# Substitutions in an antibody Fv against a helix-turn-helix protein

The target, a helix-turn-helix domain-containing protein from Nitrospirota: MGTAPKSELMTVAETCRYLKITPRTLYRYLRSRQIPAFKLGKEWRFVRSDLEQWIRDRTRSAVSSSTE

The starting antibody Fv: VH: QVQLVQSGAEVKKPGASVKVSCKASGYTFALNFMHWVRQAPGQGLEWMGYIFPRNGDTKYNEKFKGKATMTSDTSASTAYMELSSLRSDDTAVYYCARPGFGYPGFHYWGQGTTVTVSS VL: DIVMTQSPSTLSASVGDRVTITCKASQSVEDDLAWYQQKPGKAPKLLISDASTLQSGVPSRFSGSGSGTEFTLTISSLQPDDFATYFCQQSQSDPWTFGQGTKLEIK

In silico complex, binder last:
């Protein structure tokens, strides 16, 4: 087995640490369906690689919208 | 640049079905919720539901359960909405829309697809 | 479902006027409220998110205020391009709902 895998499935707490945001902010993103996530039972879960791509898309979007 | 391009206008008879497409570009289609919104002639806007293309999860406004079916094809970056058992009161413009980054509200909209159900 | 009620339904105004449109929610939506402008034959355009955050590219004469159950869209000096229909929308609770619209007409 290669390197010990990072957890690909993240909780709310782990996602808040990763994104450096508060739980209040993360729940706002969830309510507005802005952030890639799914429910496992009653709990929100996040896929690490999806979040990484989501961040890359936001960086591109910010550059593209400079002429608005 | 995010673009949402919808299929063309449709004229249908009562009882038929119609499938509207929404082709997305300029972002990662699979990772962003796609919503559908309808607007009957001279009326306001109604949220119909969403699909999350990565896993196909859907949420429907109860008003449209059994009427609308939302699907997607991630390889074609395209969302679909099928309306079944059409009636004259299904005549409307149907929009696909998605939220912007970092805030709620639909920043990106398709141009709309007019579905006309003739009596 | 959270009912969003706009007032007035129709508003006649002249270029240069200050106009105010209100939106009332049947229960608190906190600040999860957006405002849209729609012109005939066009898709809605997002003007304001989070009750008061002006979207990039939207003229500064547009402003939003309010929280909880009562919200206001203000156009400080009406321009010809502003004659359109305006909608509020809550995204606090499923199903997401829109106000019935306010048509802003030239006097």
């Amino acid at each position: 087995m290669g390197t010990a895998p990072k957890s690909e499935l993240m909780t709310v707490a782990e996602t808040c640490r990763y994104l450096k945001i508060t739980p209040r902010t993360l729940y706002r993103y969830l309510r507005s369906r802005q952030i890639p996530a799914f429910k496992l039972g009653k709990e929100w879960r996040f896929v690490r690689s999806d979040l990484e791509q989501w961040i890359r898309d936001r960086t591109r979007s910010a550059v593209s919208s400079s002429t608005e | 640049q995010v673009q949402l391009v919808q299929s063309g206008a449709e004229v249908k008879k009562p009882g038929a079905s119609v499938k509207v497409s929404c082709k997305a570009s300029g972002y990662t289609f699979a990772l962003n919720f796609m919503h559908w919104v309808r607007q009957a002639p001279g009326q306001g806007l109604e949220w119909m539901g969403y699909i999350f293309p990565r896993n196909g999860d859907t949420k429907y406004n109860e008003k449209f359960k059994g009427k609308a079916t939302m699907t997607s094809d991630t390889s074609a970056s395209t969302a679909y909405m099928e309306l079944s058992s059409l009636r004259s009161d299904d005549t409307a413009v149907y929009y696909c829309a998605r939220p912007g980054f970092g805030y709620p509200g639909f920043h990106y909209w398709g141009q709309g697809t007019t579905v006309t159900v003739s009596s | 479902d959270i009912v969003m009620t706009q007032s007035p339904s129709t508003l006649s105004a002249s270029v240069g006027d200050r106009v105010t449109i209100t939106c009332k929610a049947s229960q608190s939506v906190e600040d999860d409220l957006a405002w849209y402008q729609q012109k005939p034959g066009k898709a809605p355009k997002l003007l304001i998110s989070d009750a008061s955050t002006l979207q990039s590219g939207v003229p500064s004469r547009f402003s939003g205020s309010g929280s909880g159950t009562e919200f206001t869209l203000t156009i400080s000096s009406l321009q010809p391009d502003d004659f359109a229909t305006y909608f509020c929308q809550q995204s606090q609770s499923d199903p997401w709902t829109f106000g019935q619209g306010t048509k802003l007409e030239i006097k």

The site includes the target's Arg31, Ser32, the loop that begins at Arg33, and a helical stretch running through Asp50 and Ser61. In the starting complex, acidic light-chain residues form salt bridges with Arg28, Arg31 and Arg33, while the heavy chain covers the loop and reaches across to the helix.

Antibody residues carry the prefix H: for heavy or L: for light and are numbered sequentially along each chain. Residues without a prefix belong to the target. Each mutant is compared with the parent sequence, meaning the best design up to that point. None of these antibodies has been made or assayed, so both the structures and the binding effects are predictions.

## CDR-H3 near Gln34

H:Tyr103Arg leaves predicted binding about the same. The tyrosine has a backbone hydrogen bond with Gln34, and the arginine keeps it. The contact apparently does not depend on the aromatic ring, and the positive charge finds no new partner. The parent sequence keeps its tyrosine.

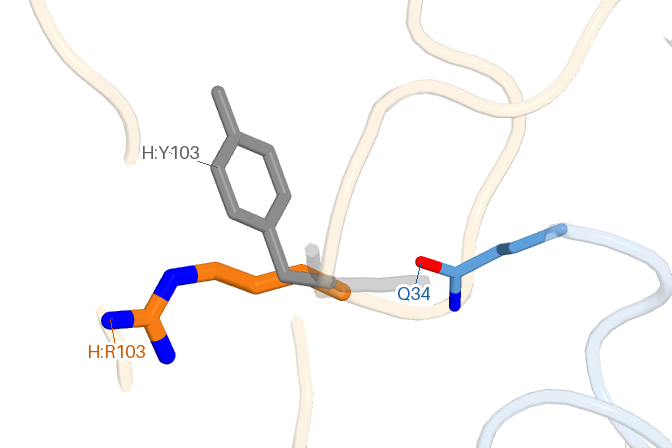
H:Tyr103Arg beside Gln34, with the old side chain in gray, the new one in orange and the target in blue. Throughout, dashed lines are the polar contacts of just the one model drawn; some don't hold up in repeat predictions, and the text doesn't count them.

H:Pro99Val is predicted to improve binding and is carried into the parent sequence. The proline only grazes Ser32 and Arg33, and the valine extends that light contact to Gln34. So small a difference hardly explains the gain. Replacing proline frees the backbone from its ring, which may let CDR-H3 settle more comfortably against the target loop.

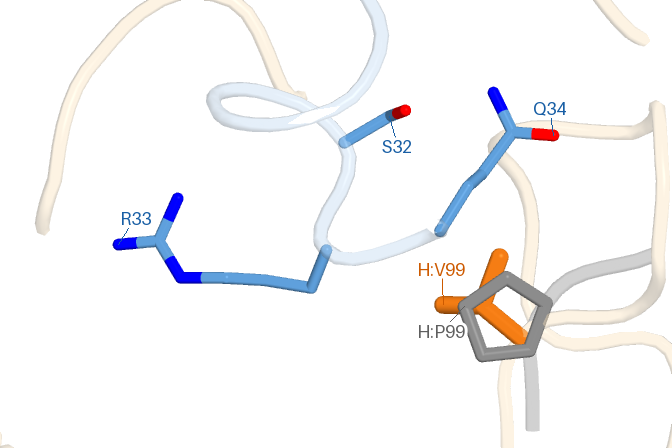
H:Pro99Val with target residues Ser32, Arg33 and Gln34.

## The CDR-H1 and CDR-H2 surface

With H:Asp57Gly, the model finds binding about as likely as before. This CDR-H2 aspartate brushes Phe38, on a target strand, whereas glycine has no lasting contact. The aspartate seems to contribute little, but removing it offers no advantage, so it stays.

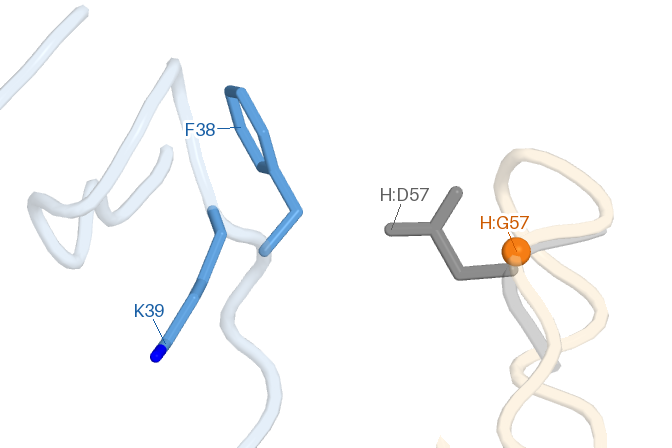
H:Asp57Gly near the target's Phe38 and Lys39.

The CDR-H1 mutant H:Phe33Leu is far less likely to bind, by the model. The phenylalanine lies against the target's Arg33, as do H:His35, H:Tyr50 and L:Trp96. The mutant cannot be placed reliably on the target, so its contacts are unknown. Aromatic faces suit the flat, positively charged end of arginine, and a reasonable inference is that leucine's hydrophobicity cannot stand in for the ring.

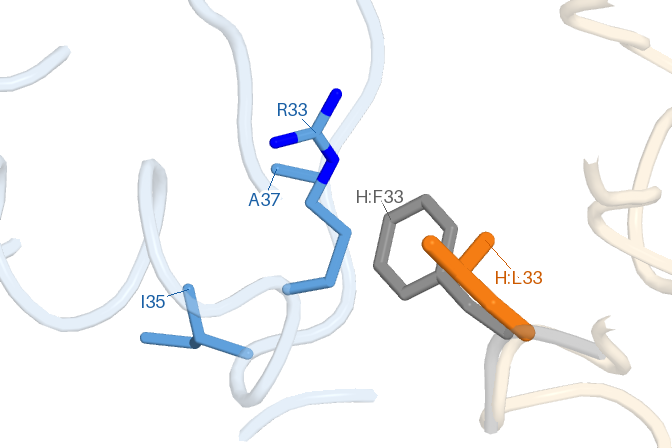
H:Phe33Leu with Arg33, Ile35 and Ala37 of the target.

H:Thr28Lys is predicted to impair binding. In the parent sequence, this CDR-H1 threonine hydrogen-bonds to the target's Asp57. Lysine loses that bond and rests against Gln53 instead. Although its charge complements aspartate, no salt bridge appears, perhaps because the long side chain is poorly placed for a partner that a short hydroxyl already reaches.

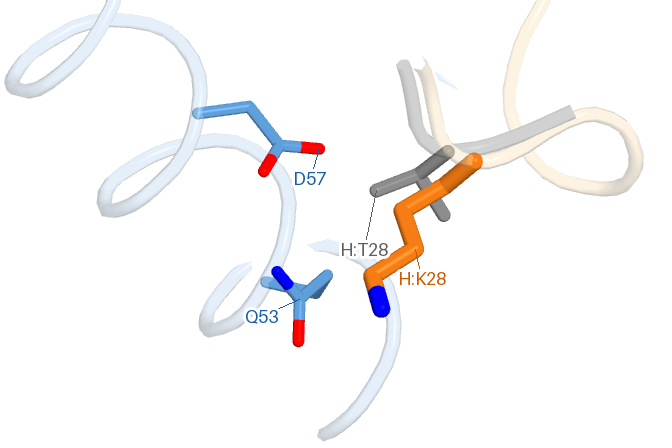
H:Thr28Lys alongside target residues Gln53 and Asp57.

Back at heavy position 33, H:Phe33Val lowers the modelled likelihood of binding. Valine still contacts Arg33, and elsewhere H:Thr28 gains packing with Gln53 and H:Val99 with Gln34, yet these additions do not compensate. Both aliphatic replacements fall short of phenylalanine, which suggests that the kind of surface offered to Arg33 matters more than simply touching it.

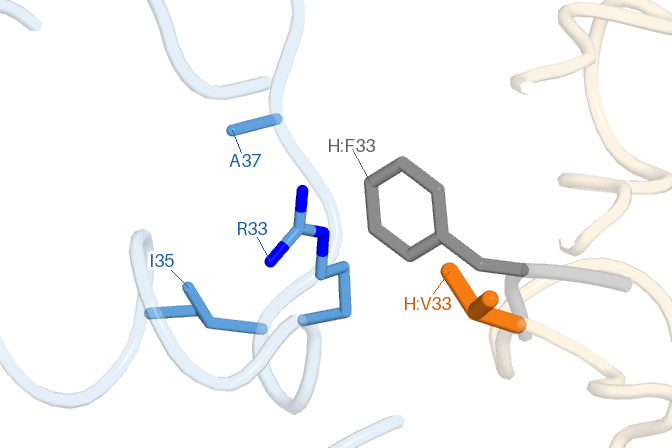
H:Phe33Val shown with the target's Arg33, Ile35 and Ala37.

H:Leu31Gly makes the Fv less likely to bind, by the model. The CDR-H1 leucine spans Pro36 in the target loop and Asp50 and Gln53 in the helix, while glycine retains only faint contact with Pro36 and Asp50.

The effects spread beyond the substitution. H:Thr28 loses its hydrogen bond to Asp57, H:Phe101 leaves Ser61, and H:Gly102 loses its backbone bond with Gln34, although H:Val99 gains packing there. The leucine probably helps seat the heavy chain as a whole.

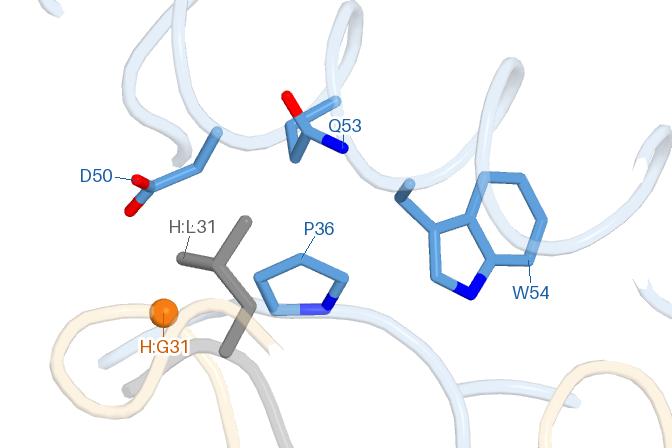
H:Leu31Gly among Pro36, Asp50, Gln53 and Trp54 of the target.

A small polar residue at the same position, H:Leu31Ser, is also predicted to impair binding. Of the leucine's partners, serine keeps only Asp50. H:Phe52 and H:Asn55 now meet Phe38, and H:Val99 meets Gln34, but the bond from H:Thr28 to Asp57 disappears and H:Phe101 comes away from Arg58 and Ser61. It looks as though the antibody shifts toward the strand at the expense of the helix. H:Leu31 remains in the parent sequence.

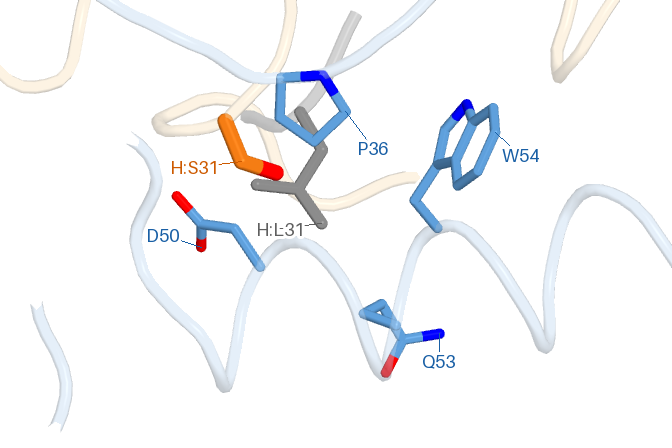
H:Leu31Ser with target residues Pro36, Asp50, Gln53 and Trp54.

For H:Asp57Leu in CDR-H2, the prediction is weaker binding. Leucine turns the aspartate's glancing contact with Phe38 into real packing, so the contacts do not explain the result. Since glycine is tolerated here, loss of the charge alone is an unlikely cause. The bulkier, nonpolar side chain may carry a cost of its own.

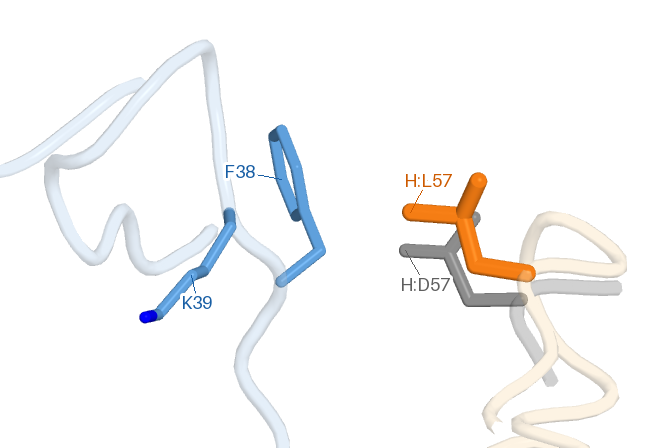
H:Asp57Leu next to Phe38 and Lys39 of the target.

## CDR-L3 and the target's helices

In the light chain, L:Ser91Glu is predicted to impair binding. This CDR-L3 serine is in marginal contact with Arg31. Glutamate skims both Arg31 and Ser32 without forming a salt bridge. L:Glu30 and L:Asp32 already pair with Arg31, so a further carboxylate may give up water or crowd like charges for little return.

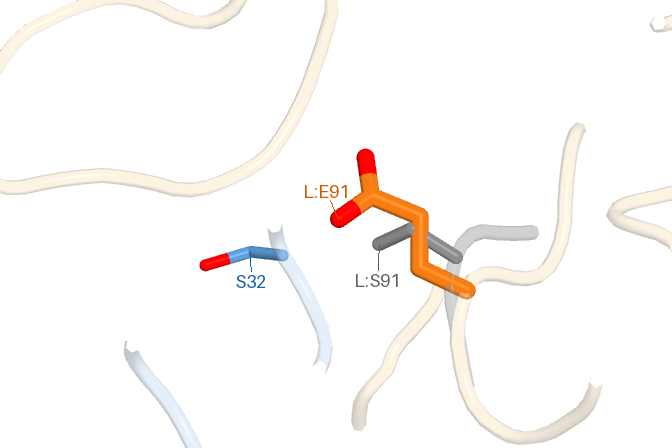
L:Ser91Glu beside the target's Ser32.

H:Phe101Gln has little effect on predicted binding and is not adopted. The CDR-H3 phenylalanine lies along Asp57, Arg58 and Ser61 on the target helix, while glutamine keeps only Ser61. Less packing might be expected to hurt. Possibly the plain ring gains little from these polar neighbours, and an amide suits them well enough to offset the loss.

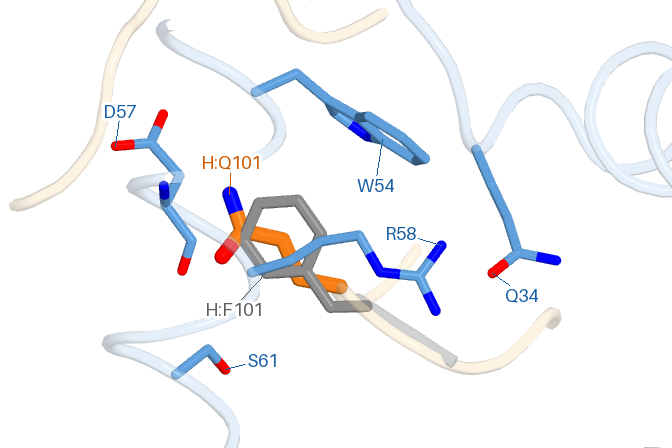
H:Phe101Gln with target residues Gln34, Trp54, Asp57, Arg58 and Ser61.

By the model, H:Leu31Lys makes binding much less likely. No dependable bound arrangement emerges to compare with the leucine's packing on Pro36, Asp50 and Gln53. Having Asp50 nearby is evidently not enough to favor a positive charge. Together with glycine and serine, this mutant points to a need for nonpolar bulk at the position.

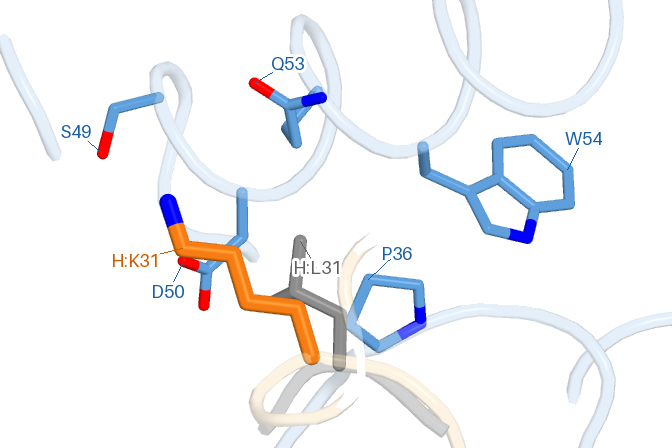
H:Leu31Lys amid the target's Pro36, Ser49, Asp50, Gln53 and Trp54.

The H:Phe101Tyr mutant is more likely to bind, by the model, and becomes the parent sequence, with H:Val99 retained. Tyrosine preserves the contacts with Asp57, Arg58 and Ser61 and also reaches Trp54. One reading that fits the glutamine result is that this surface accepts either a ring or a polar group, and prefers a side chain offering both. No hydrogen bond from the new hydroxyl is evident, so the visible gain is in packing.

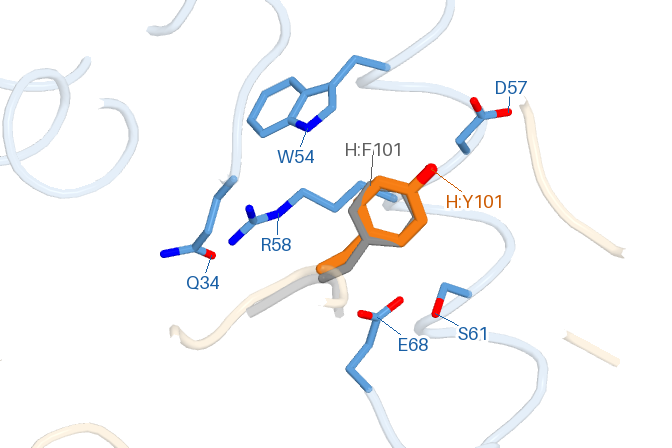
H:Phe101Tyr with Gln34, Trp54, Asp57, Arg58, Ser61 and Glu68 of the target.

## Around the Arg33 to Ala37 loop

H:Pro104Leu impairs predicted binding. Both proline and leucine make only slight contact with Ser32 and Gln34, which leaves the decline unexplained by the interface itself. The proline may help hold CDR-H3 in shape. Its behaviour contrasts with that of H:Pro99, so prolines in the same loop need to be judged separately.

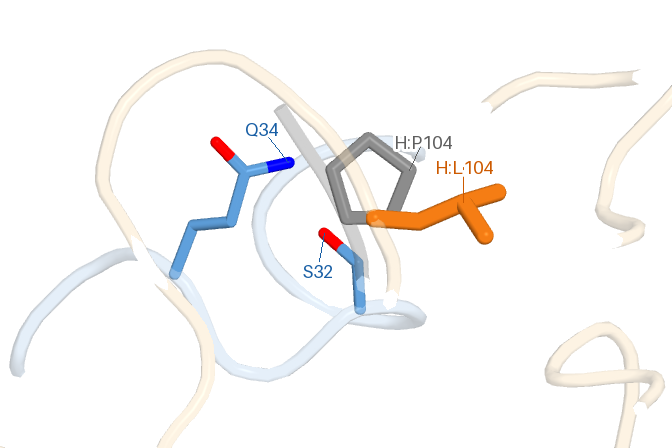
H:Pro104Leu near target residues Ser32 and Gln34.

H:Gly102Ile is predicted to improve binding, and it joins H:Val99 and H:Tyr101 in the parent sequence. Glycine offers only a backbone hydrogen bond with Gln34. Isoleucine keeps that bond and lays its side chain against Arg58 and Ala62, where the arginine's hydrocarbon stem and the alanine's methyl group can provide nonpolar surface.

Its neighbours also engage more closely. H:Tyr101 gains backbone hydrogen bonds with Gln34 and Arg58, and H:Pro104 settles against Gln34. The branched side chain plausibly both fills space and steadies the loop.

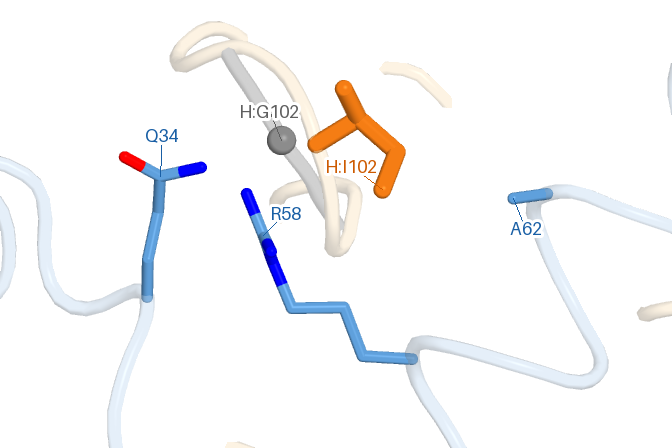
H:Gly102Ile with the target's Gln34, Arg58 and Ala62.

Lengthening an acidic side chain in CDR-L3 with L:Asp94Glu leaves the binding prediction essentially unchanged. Either residue forms a salt bridge with Arg33, so the pairing appears able to absorb an extra methylene. The parent sequence keeps aspartate.

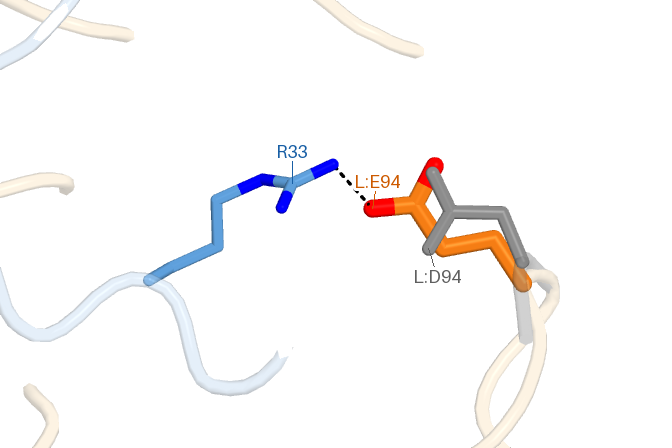
L:Asp94Glu beside Arg33 of the target.

H:Tyr103Val is about as likely to bind as the parent sequence, by the model, and is not carried forward. The backbone hydrogen bond with Gln34 gives way to light contact with Gln34 and Glu68. The neighbouring bonds from H:Tyr101 and H:Ile102 may make it dispensable. As with arginine, there is no sign that this position needs a ring.

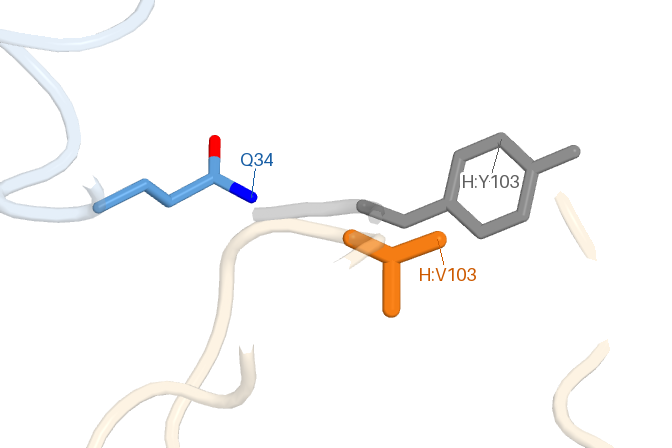
H:Tyr103Val next to the target's Gln34.

In CDR-H2, H:Phe52Tyr is predicted neither to improve nor to impair binding appreciably. Phenylalanine covers Pro36 and Ala37, and tyrosine extends that coverage to Phe38. Meanwhile, H:Tyr103 loses its backbone bond with Gln34. The changes may offset each other, or both may be minor, and the phenylalanine stays.

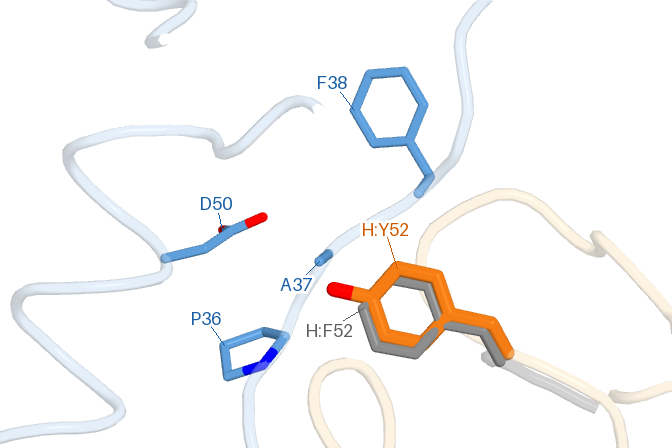
H:Phe52Tyr with target residues Pro36, Ala37, Phe38 and Asp50.

## The whole interface

The best design of the series carries H:Pro99Val, H:Phe101Tyr and H:Gly102Ile. By the model, it is far more likely to bind than the starting Fv, and its interface is predicted with confidence.

Its sequence: VH: QVQLVQSGAEVKKPGASVKVSCKASGYTFALNFMHWVRQAPGQGLEWMGYIFPRNGDTKYNEKFKGKATMTSDTSASTAYMELSSLRSDDTAVYYCARVGYIYPGFHYWGQGTTVTVSS VL: DIVMTQSPSTLSASVGDRVTITCKASQSVEDDLAWYQQKPGKAPKLLISDASTLQSGVPSRFSGSGSGTEFTLTISSLQPDDFATYFCQQSQSDPWTFGQGTKLEIK

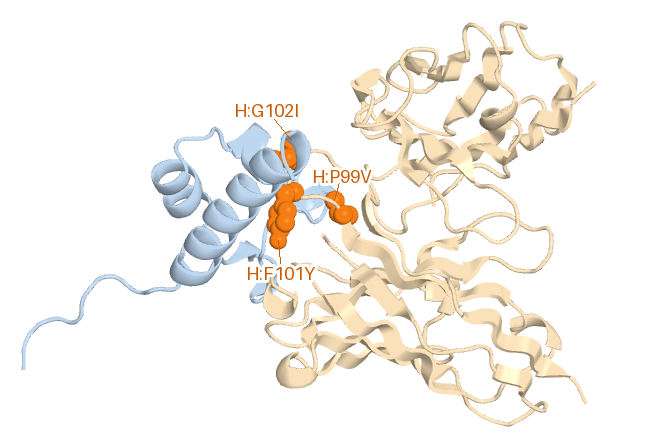
The whole final complex, with the target in pale blue, the antibody in pale orange and the side chains that differ from the start as orange spheres.

The predictions favor a binder that holds the target loop and the nearby helix together. Around Arg33, that means an aromatic residue at H:33, accompanied by H:His35, H:Tyr50 and L:Trp96, and either aspartate or glutamate at L:94. Arg31 pairs with L:Glu30 and L:Asp32 and hydrogen-bonds to L:Gln92, though no mutant probes those positions.

Toward the helix, the preferred side chains are a short hydrogen-bonding threonine at H:28, a nonpolar leucine at H:31, tyrosine at H:101 and a branched hydrophobe at H:102. CDR-H3 does best in the model with valine at H:99 and proline at H:104, and with backbone hydrogen bonds linking it to Gln34. H:103 tolerates varied side chains, and H:52 accepts phenylalanine or tyrosine.

The predictions argue against aliphatic replacements at H:33, small or positively charged residues at H:31, lysine at H:28, leucine at H:57 or H:104, and an added acid at L:91. In these models, an opposite charge nearby or an extra contact is not in itself enough to improve binding.